Designing a minibinder against a cyanobacterial NADAR protein

The target was a NADAR domain-containing protein from Cyanobacteriota.

Target sequence, possibly one domain of the protein: MAIYFYKADQPYGCFSNFSPHPVTIDGKQWPTVEHYYQAHKLLGTPDQPLMEMIRQVATPEEAAAIGRDRARTIRADWKTAKRSVMWRGVLTKFLTHLDLQQTLLKTGEEWLIEDSPRDYYWGCGKDGSGQNELGKMLMQVRTQIRNEISQTQRDRID

Starting binder sequence: MSNNKKKGEKLTKEEIKFLLRFLVEDEESLNKIIKEANKMPLSKALNYVEEIILEAGGHVGDRDNWPKEVRKKYDKADKEAKKFIKELKKRAKQ

All structures and binding effects described here were computed, and it would take experiments to confirm them.

Mutant 1 had alanine in place of Gly58, a residue in the binder's third helix that only grazed the target's Lys7. It scored below the starting design, which remained the parent, the design on which the next mutant was built. The model could not place the mutant on the target with confidence, a result that so faint a contact did not explain.

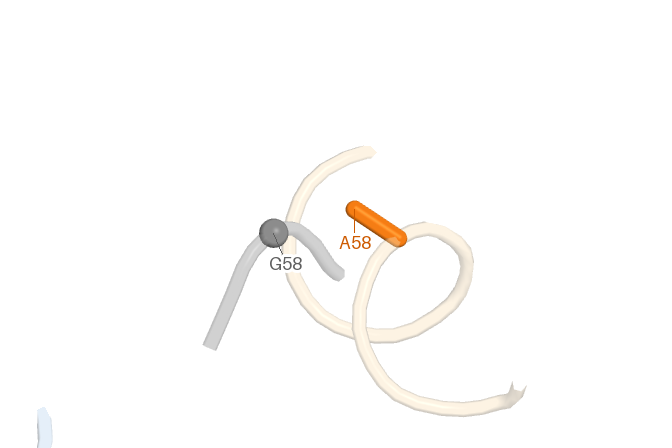
Alanine in place of Gly58, with the old residue in gray and the new in orange; target residues, blue in the close-ups, were too distant to draw here. Dashes in these pictures mark polar contacts in a single prediction; only those that persist from model to model count as bonds in the text.

Mutant 2 put lysine in place of Asn3, near the binder's N-terminus, where the asparagine had no lasting contact with the target. The substitution was predicted to be neutral and was not kept. The lysine found no partner either. Elsewhere, binder Val24 met target Arg118 and binder Glu55 gained a backbone hydrogen bond to target Lys7, with no evident benefit.

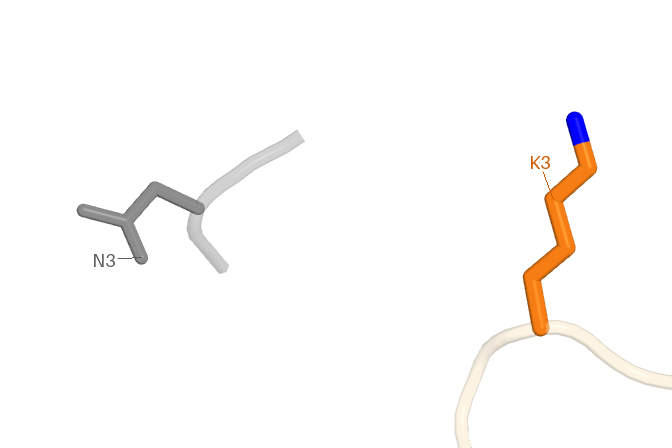
Lysine in place of Asn3, with the parent laid onto the mutant's pose and no target residue near enough to draw.

Mutant 3 combined three loop substitutions: asparagine in place of Glu25, glutamine in place of Asp26 and lysine in place of Gly61. Glu25 had formed salt bridges with the target's Lys41 and Arg68 and a hydrogen bond with its Gln38. Asp26 lay near the like-charged target Asp119, and Gly61 had no regular partner. By the model, this mutant was less likely to bind than the parent. No reliable pose emerged. Losing the Glu25 salt bridges was a plausible cause, though the three changes could not be separated.

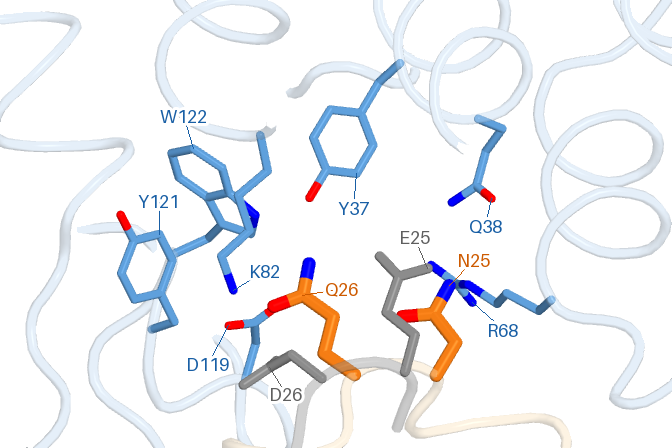
Asparagine and glutamine in place of Glu25 and Asp26, laid onto the parent's pose near target residues including Gln38, Arg68, Lys82 and Asp119.

Mutant 4 carried phenylalanine in place of Tyr48, which rested against the target's Lys126 from the third helix. It scored above the parent and took its place. The phenylalanine kept the Lys126 contact, while binder Tyr74 lost touch with target Ala65. The ring apparently sufficed for packing against the lysine, but the contacts did not show why removing the hydroxyl helped.

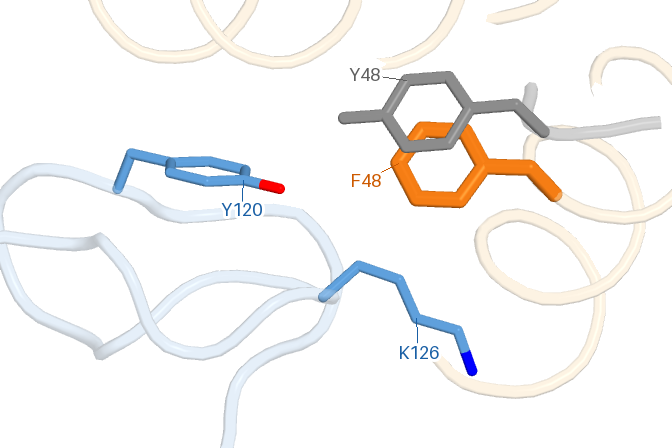
Phenylalanine in place of Tyr48, beside target Tyr120 and Lys126.

Mutant 5 had arginine in place of Trp66, a loop residue that lay across the target's Glu61, Glu62 and Ala65. This was predicted to be strongly deleterious, and the model no longer settled on a complex. Arginine might seem a natural partner for two glutamates, but this stretch of target helix probably favored a broad ring to pack against.

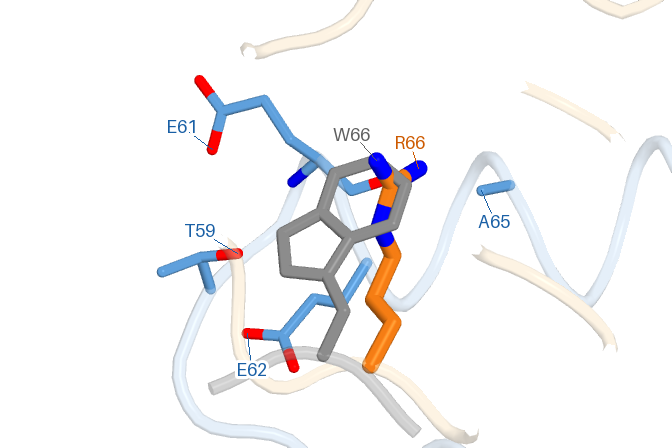
Arginine in place of Trp66, laid onto the parent's pose beside target Thr59, Glu61, Glu62 and Ala65.

Mutant 6 introduced isoleucine in place of Ala56, a third-helix residue in contact with the target's Arg118. It scored far below the parent, and its position on the target was uncertain. A space that suited alanine's methyl group may have been too tight for a larger, branched side chain.

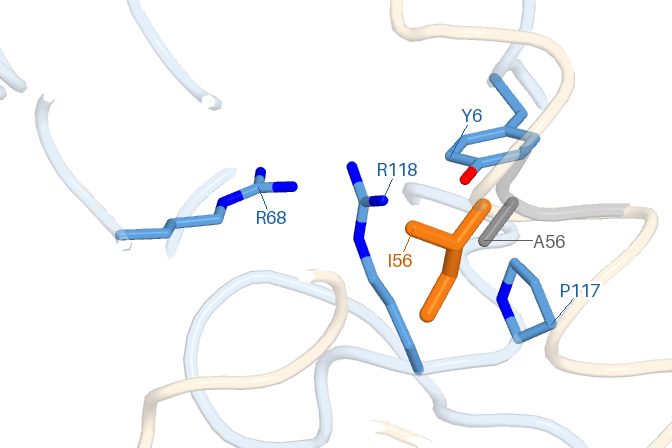
Isoleucine in place of Ala56, laid onto the parent's pose among target Tyr6, Arg68, Pro117 and Arg118.

Mutant 7 put asparagine in place of Arg21, a loop residue with a backbone hydrogen bond to the target's Arg70. The model rated it far more likely to bind, and it became the parent, with Phe48 retained. Asn21 itself only brushed Arg70, but binder Phe22 gained a backbone hydrogen bond to target Arg68, binder Lys32 a hydrogen bond to target Ser129, and binder Ile33 a contact with target Arg118. Removing a positive charge beside Arg70 may have eased repulsion and let the binder settle.

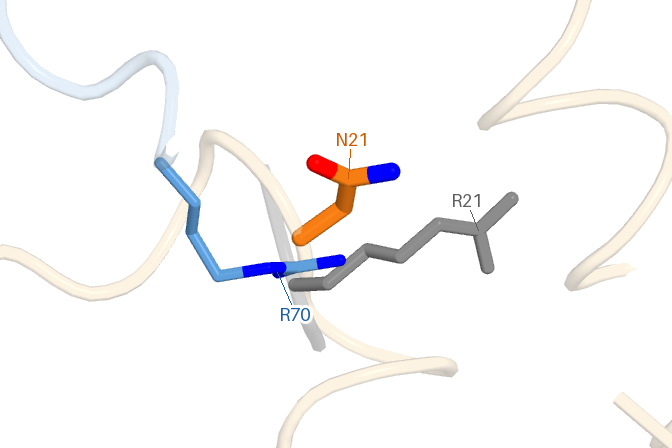
Asparagine in place of Arg21, next to target Arg70.

Mutant 8 had glutamine in place of Phe22, glutamate in place of Lys32 and leucine in place of Pro67. Besides its backbone bond, Phe22 had touched the target's Ala65 and Asp69. Lys32, in the second helix, met target Tyr120 and Ser129, and the loop residue Pro67 sat against target Met53, Val57 and Glu62. Together the substitutions were predicted to be highly deleterious. The model found no convincing pose, which could have reflected lost aromatic packing, the reversed charge or a loop loosened without its proline.

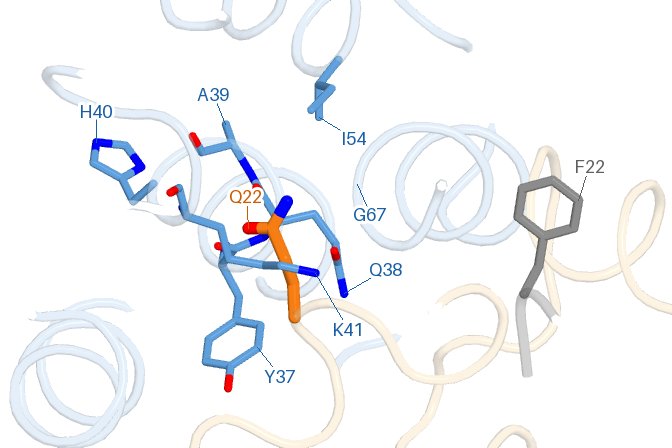
Glutamine in place of Phe22, laid onto the parent's pose, with target residues including Tyr37, Gln38 and Lys41.

Mutant 9 brought tyrosine in place of both Glu25 and Lys32, and leucine in place of Glu55. Glu25 had bonded to the target's Gln38, Lys41 and Arg68, and Lys32 had contacted its Tyr120 and Ser129. Glu55, in the third helix, had a salt bridge to target Lys126 and also met target Lys7 and Pro117. The mutant scored far below the parent. It docked differently, with neither tyrosine engaged and Leu55 against target Glu61. Losing salt bridges at two sites probably removed anchors for the earlier pose.

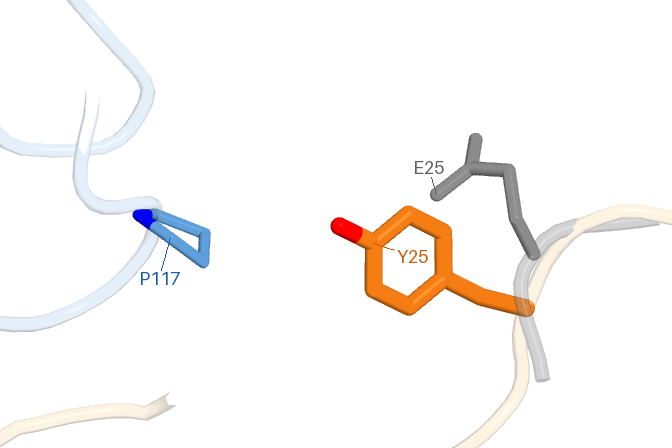
Tyrosine in place of Glu25, with target Pro117 drawn and the parent laid onto the mutant's pose.

Mutant 10 carried leucine in place of Val60, a loop residue in only glancing contact with the target's Glu61. By the model, it was much less likely to bind. No dependable pose was found, and the contacts offered no explanation for so large an effect from one extra carbon.

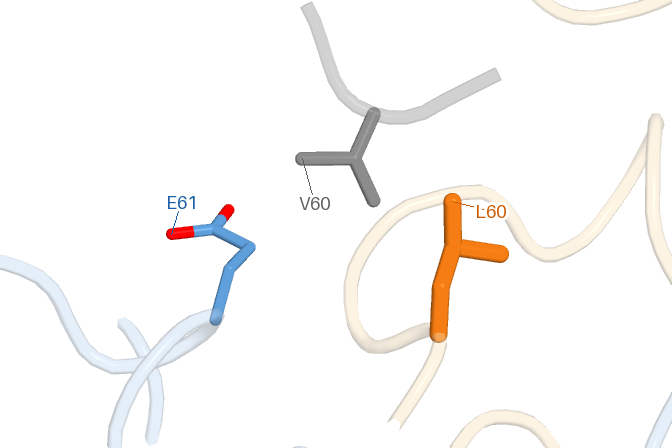
Leucine in place of Val60, laid onto the parent's pose near target Glu61.

Mutant 11 combined aspartate in place of Lys17, arginine in place of Ser29 and isoleucine in place of Val70, in the first, second and fourth helices. Lys17 had a backbone hydrogen bond to target Arg70, Ser29 nestled against target Tyr120 and bonded to its backbone, and Val70 touched target Ile66. The set was predicted to be severely deleterious, leaving no well-defined complex. Crowding by arginine in the serine's small niche was one possible cause, though it was not tested alone.

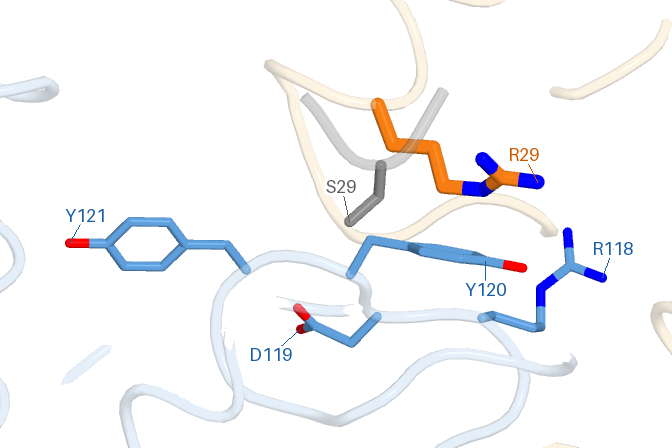
Arginine in place of Ser29, with target Arg118, Asp119, Tyr120 and Tyr121.

Mutant 12 had asparagine in place of Trp66, the loop residue covering the target's Glu61, Glu62 and Ala65. It scored far below the parent. Asn66 scarcely reached Glu62, and although new contacts formed with target Arg118 and Lys7, bonds to target Arg70, Lys82 and Ser129 were lost. Taken with the arginine result, this suggested that the site depended on tryptophan's large, flat surface.

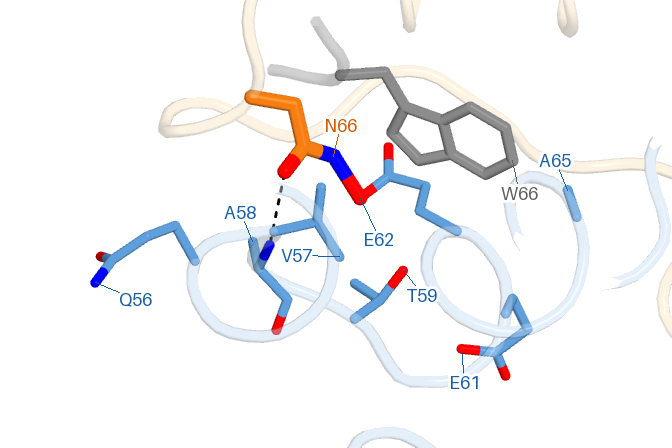
Asparagine in place of Trp66, near target residues including Glu61, Glu62 and Ala65.

Mutant 13 put lysine in place of Glu51, a third-helix residue that formed a salt bridge with the target's Lys126. Binding became far less likely, by the model. The new lysine still lay against Lys126, but now with a like charge. Binder Ile52 lost its own contact with that residue, and hydrogen bonds to target Arg70 and Ser129 disappeared. Turning attraction into repulsion was the likely reason.

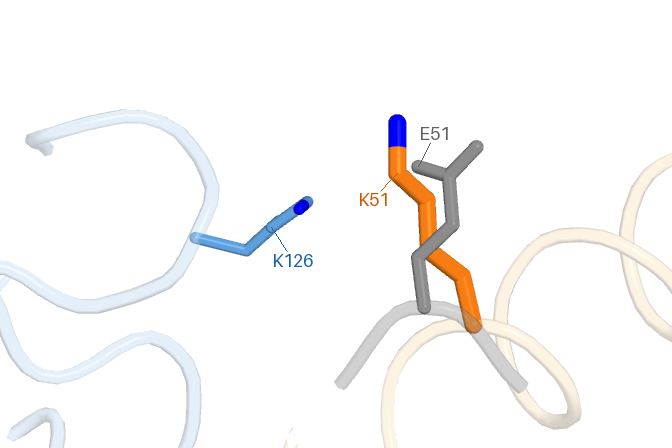
Lysine in place of Glu51, beside target Lys126.

Mutant 14 had tyrosine in place of each of Ser29, Glu55 and Ala56. On the target, the serine had contacted Tyr120, the glutamate Lys7, Pro117 and Lys126, and the alanine Arg118. The combination was predicted to be strongly deleterious. The binder took another pose, in which Tyr29 had no stable partner, Tyr55 leaned on target Lys7 and hydrogen-bonded to target Asp9, and Tyr56 just reached that same lysine. Three bulky rings probably could not all fit the original interface.

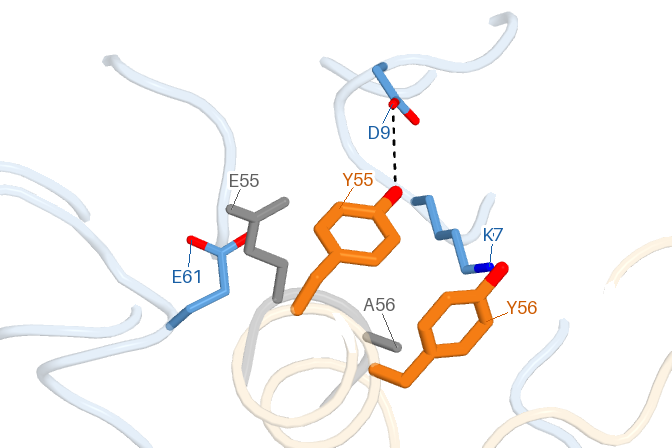
Tyrosines in place of Glu55 and Ala56, with target Lys7, Asp9 and Glu61 and the parent laid onto the mutant's pose.

Mutant 15 carried lysine in place of both Glu36 and Gly57, and alanine in place of Gly58. Glu36, in the second helix, had pressed against the like-charged target Asp127, while neither third-helix glycine had a lasting target contact. The mutant scored above the parent, and all three substitutions were carried forward. Lys36 formed a salt bridge with Asp127 and packed against target Tyr120, whereas Lys57 and Ala58 stayed unengaged. Binder Asn21 and Glu25 gained hydrogen bonds to the target's Arg70 backbone and Tyr37, respectively, as binder Lys17, Phe22 and Lys32 lost theirs. The new charge pair may have helped, as may a helix with fewer glycines, but neither was isolated, and Ala58 alone had scored below the starting design.

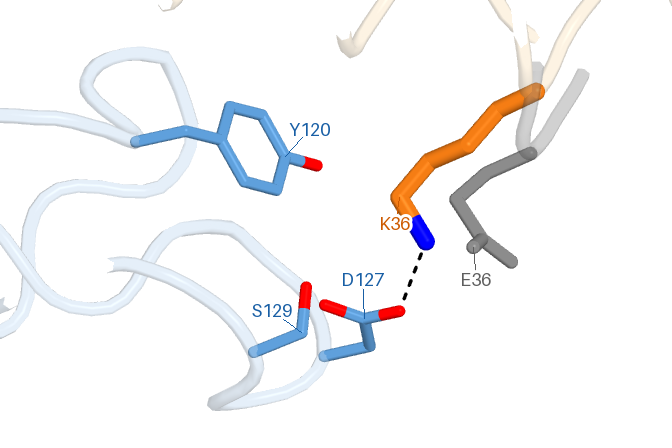
Lysine in place of Glu36, with target Tyr120, Asp127 and Ser129.

Mutant 16 combined alanine in place of Phe22, serine in place of Asp26 and lysine in place of Glu28. Phe22 had rested on the target's Ala65 and Asp69. Both acidic residues had salt bridges to target Lys82, and Glu28, in the second helix, also touched target Tyr121. The model judged this mutant much less likely to bind. In its altered pose, Ala22 made a backbone hydrogen bond to target Arg118, and the other two had no steady partners. Losing the ring, the salt bridges or both probably displaced the binder.

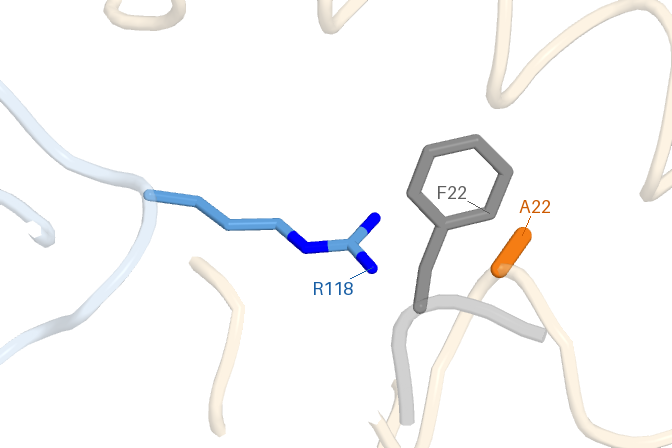
Alanine in place of Phe22, with target Arg118 and the parent laid onto the mutant's pose.

Mutant 17 had glutamine in place of Leu30, a second-helix residue that only skimmed the target's Arg70. It scored far below the parent. Gln30 did not engage the target, and the hydrogen bonds from binder Asn21 to target Arg70 and from binder Glu25 to target Tyr37 vanished. The leucine may have supported that binding loop through hydrophobic packing within the binder.

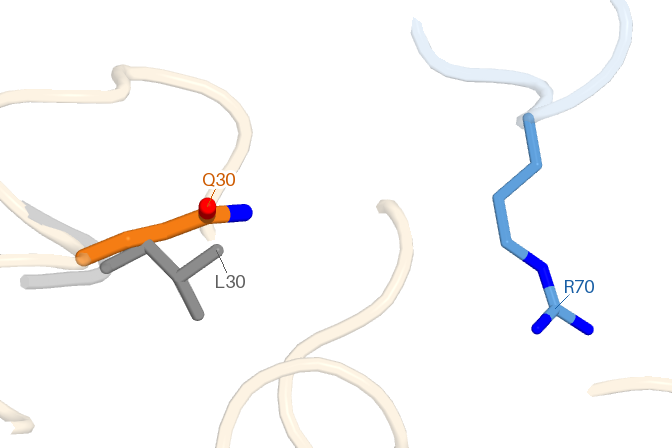
Glutamine in place of Leu30, near target Arg70.

The best design was mutant 15, which carried Asn21, Lys36, Phe48, Lys57 and Ala58 and was, by the model, far more likely to bind than the starting design.

Final binder sequence: MSNNKKKGEKLTKEEIKFLLNFLVEDEESLNKIIKKANKMPLSKALNFVEEIILEAKAHVGDRDNWPKEVRKKYDKADKEAKKFIKELKKRAKQ

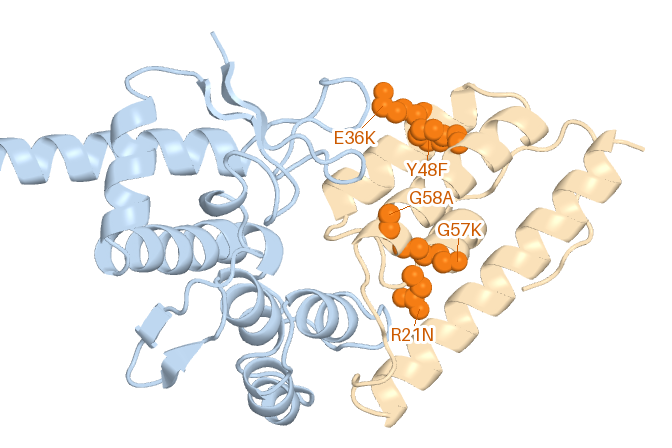
The final complex, with the target in pale blue, the binder in pale orange and the side chains that differ from the start as orange spheres.

The predictions favored a binder whose charges complemented the target patch by patch. That meant glutamate at binder position 25 for target Lys41 and Arg68, acidic residues at 26 and 28 for target Lys82, and glutamates at 51 and 55 for target Lys126 and Arg118. It also meant lysine at 36 opposite target Asp127, and a neutral asparagine at 21 beside target Arg70. Of these positions, only 21 and 51 were tested singly.

For packing, the model preferred tryptophan at binder position 66 against the target helix bearing Glu61 and Ala65, a small alanine at 56 against target Arg118, and phenylalanine over tyrosine at 48. The binder's Phe22, Pro67 and Val70 added nonpolar contacts, and its small Ser29 bonded to the loop around target Tyr120, although these four were changed only in combinations. The predictions argued against a positive charge facing target Lys126, removal of the acidic anchors and extra bulk at the snug positions. They also favored keeping the binder's Leu30 and Val60, even though both hardly touched the target.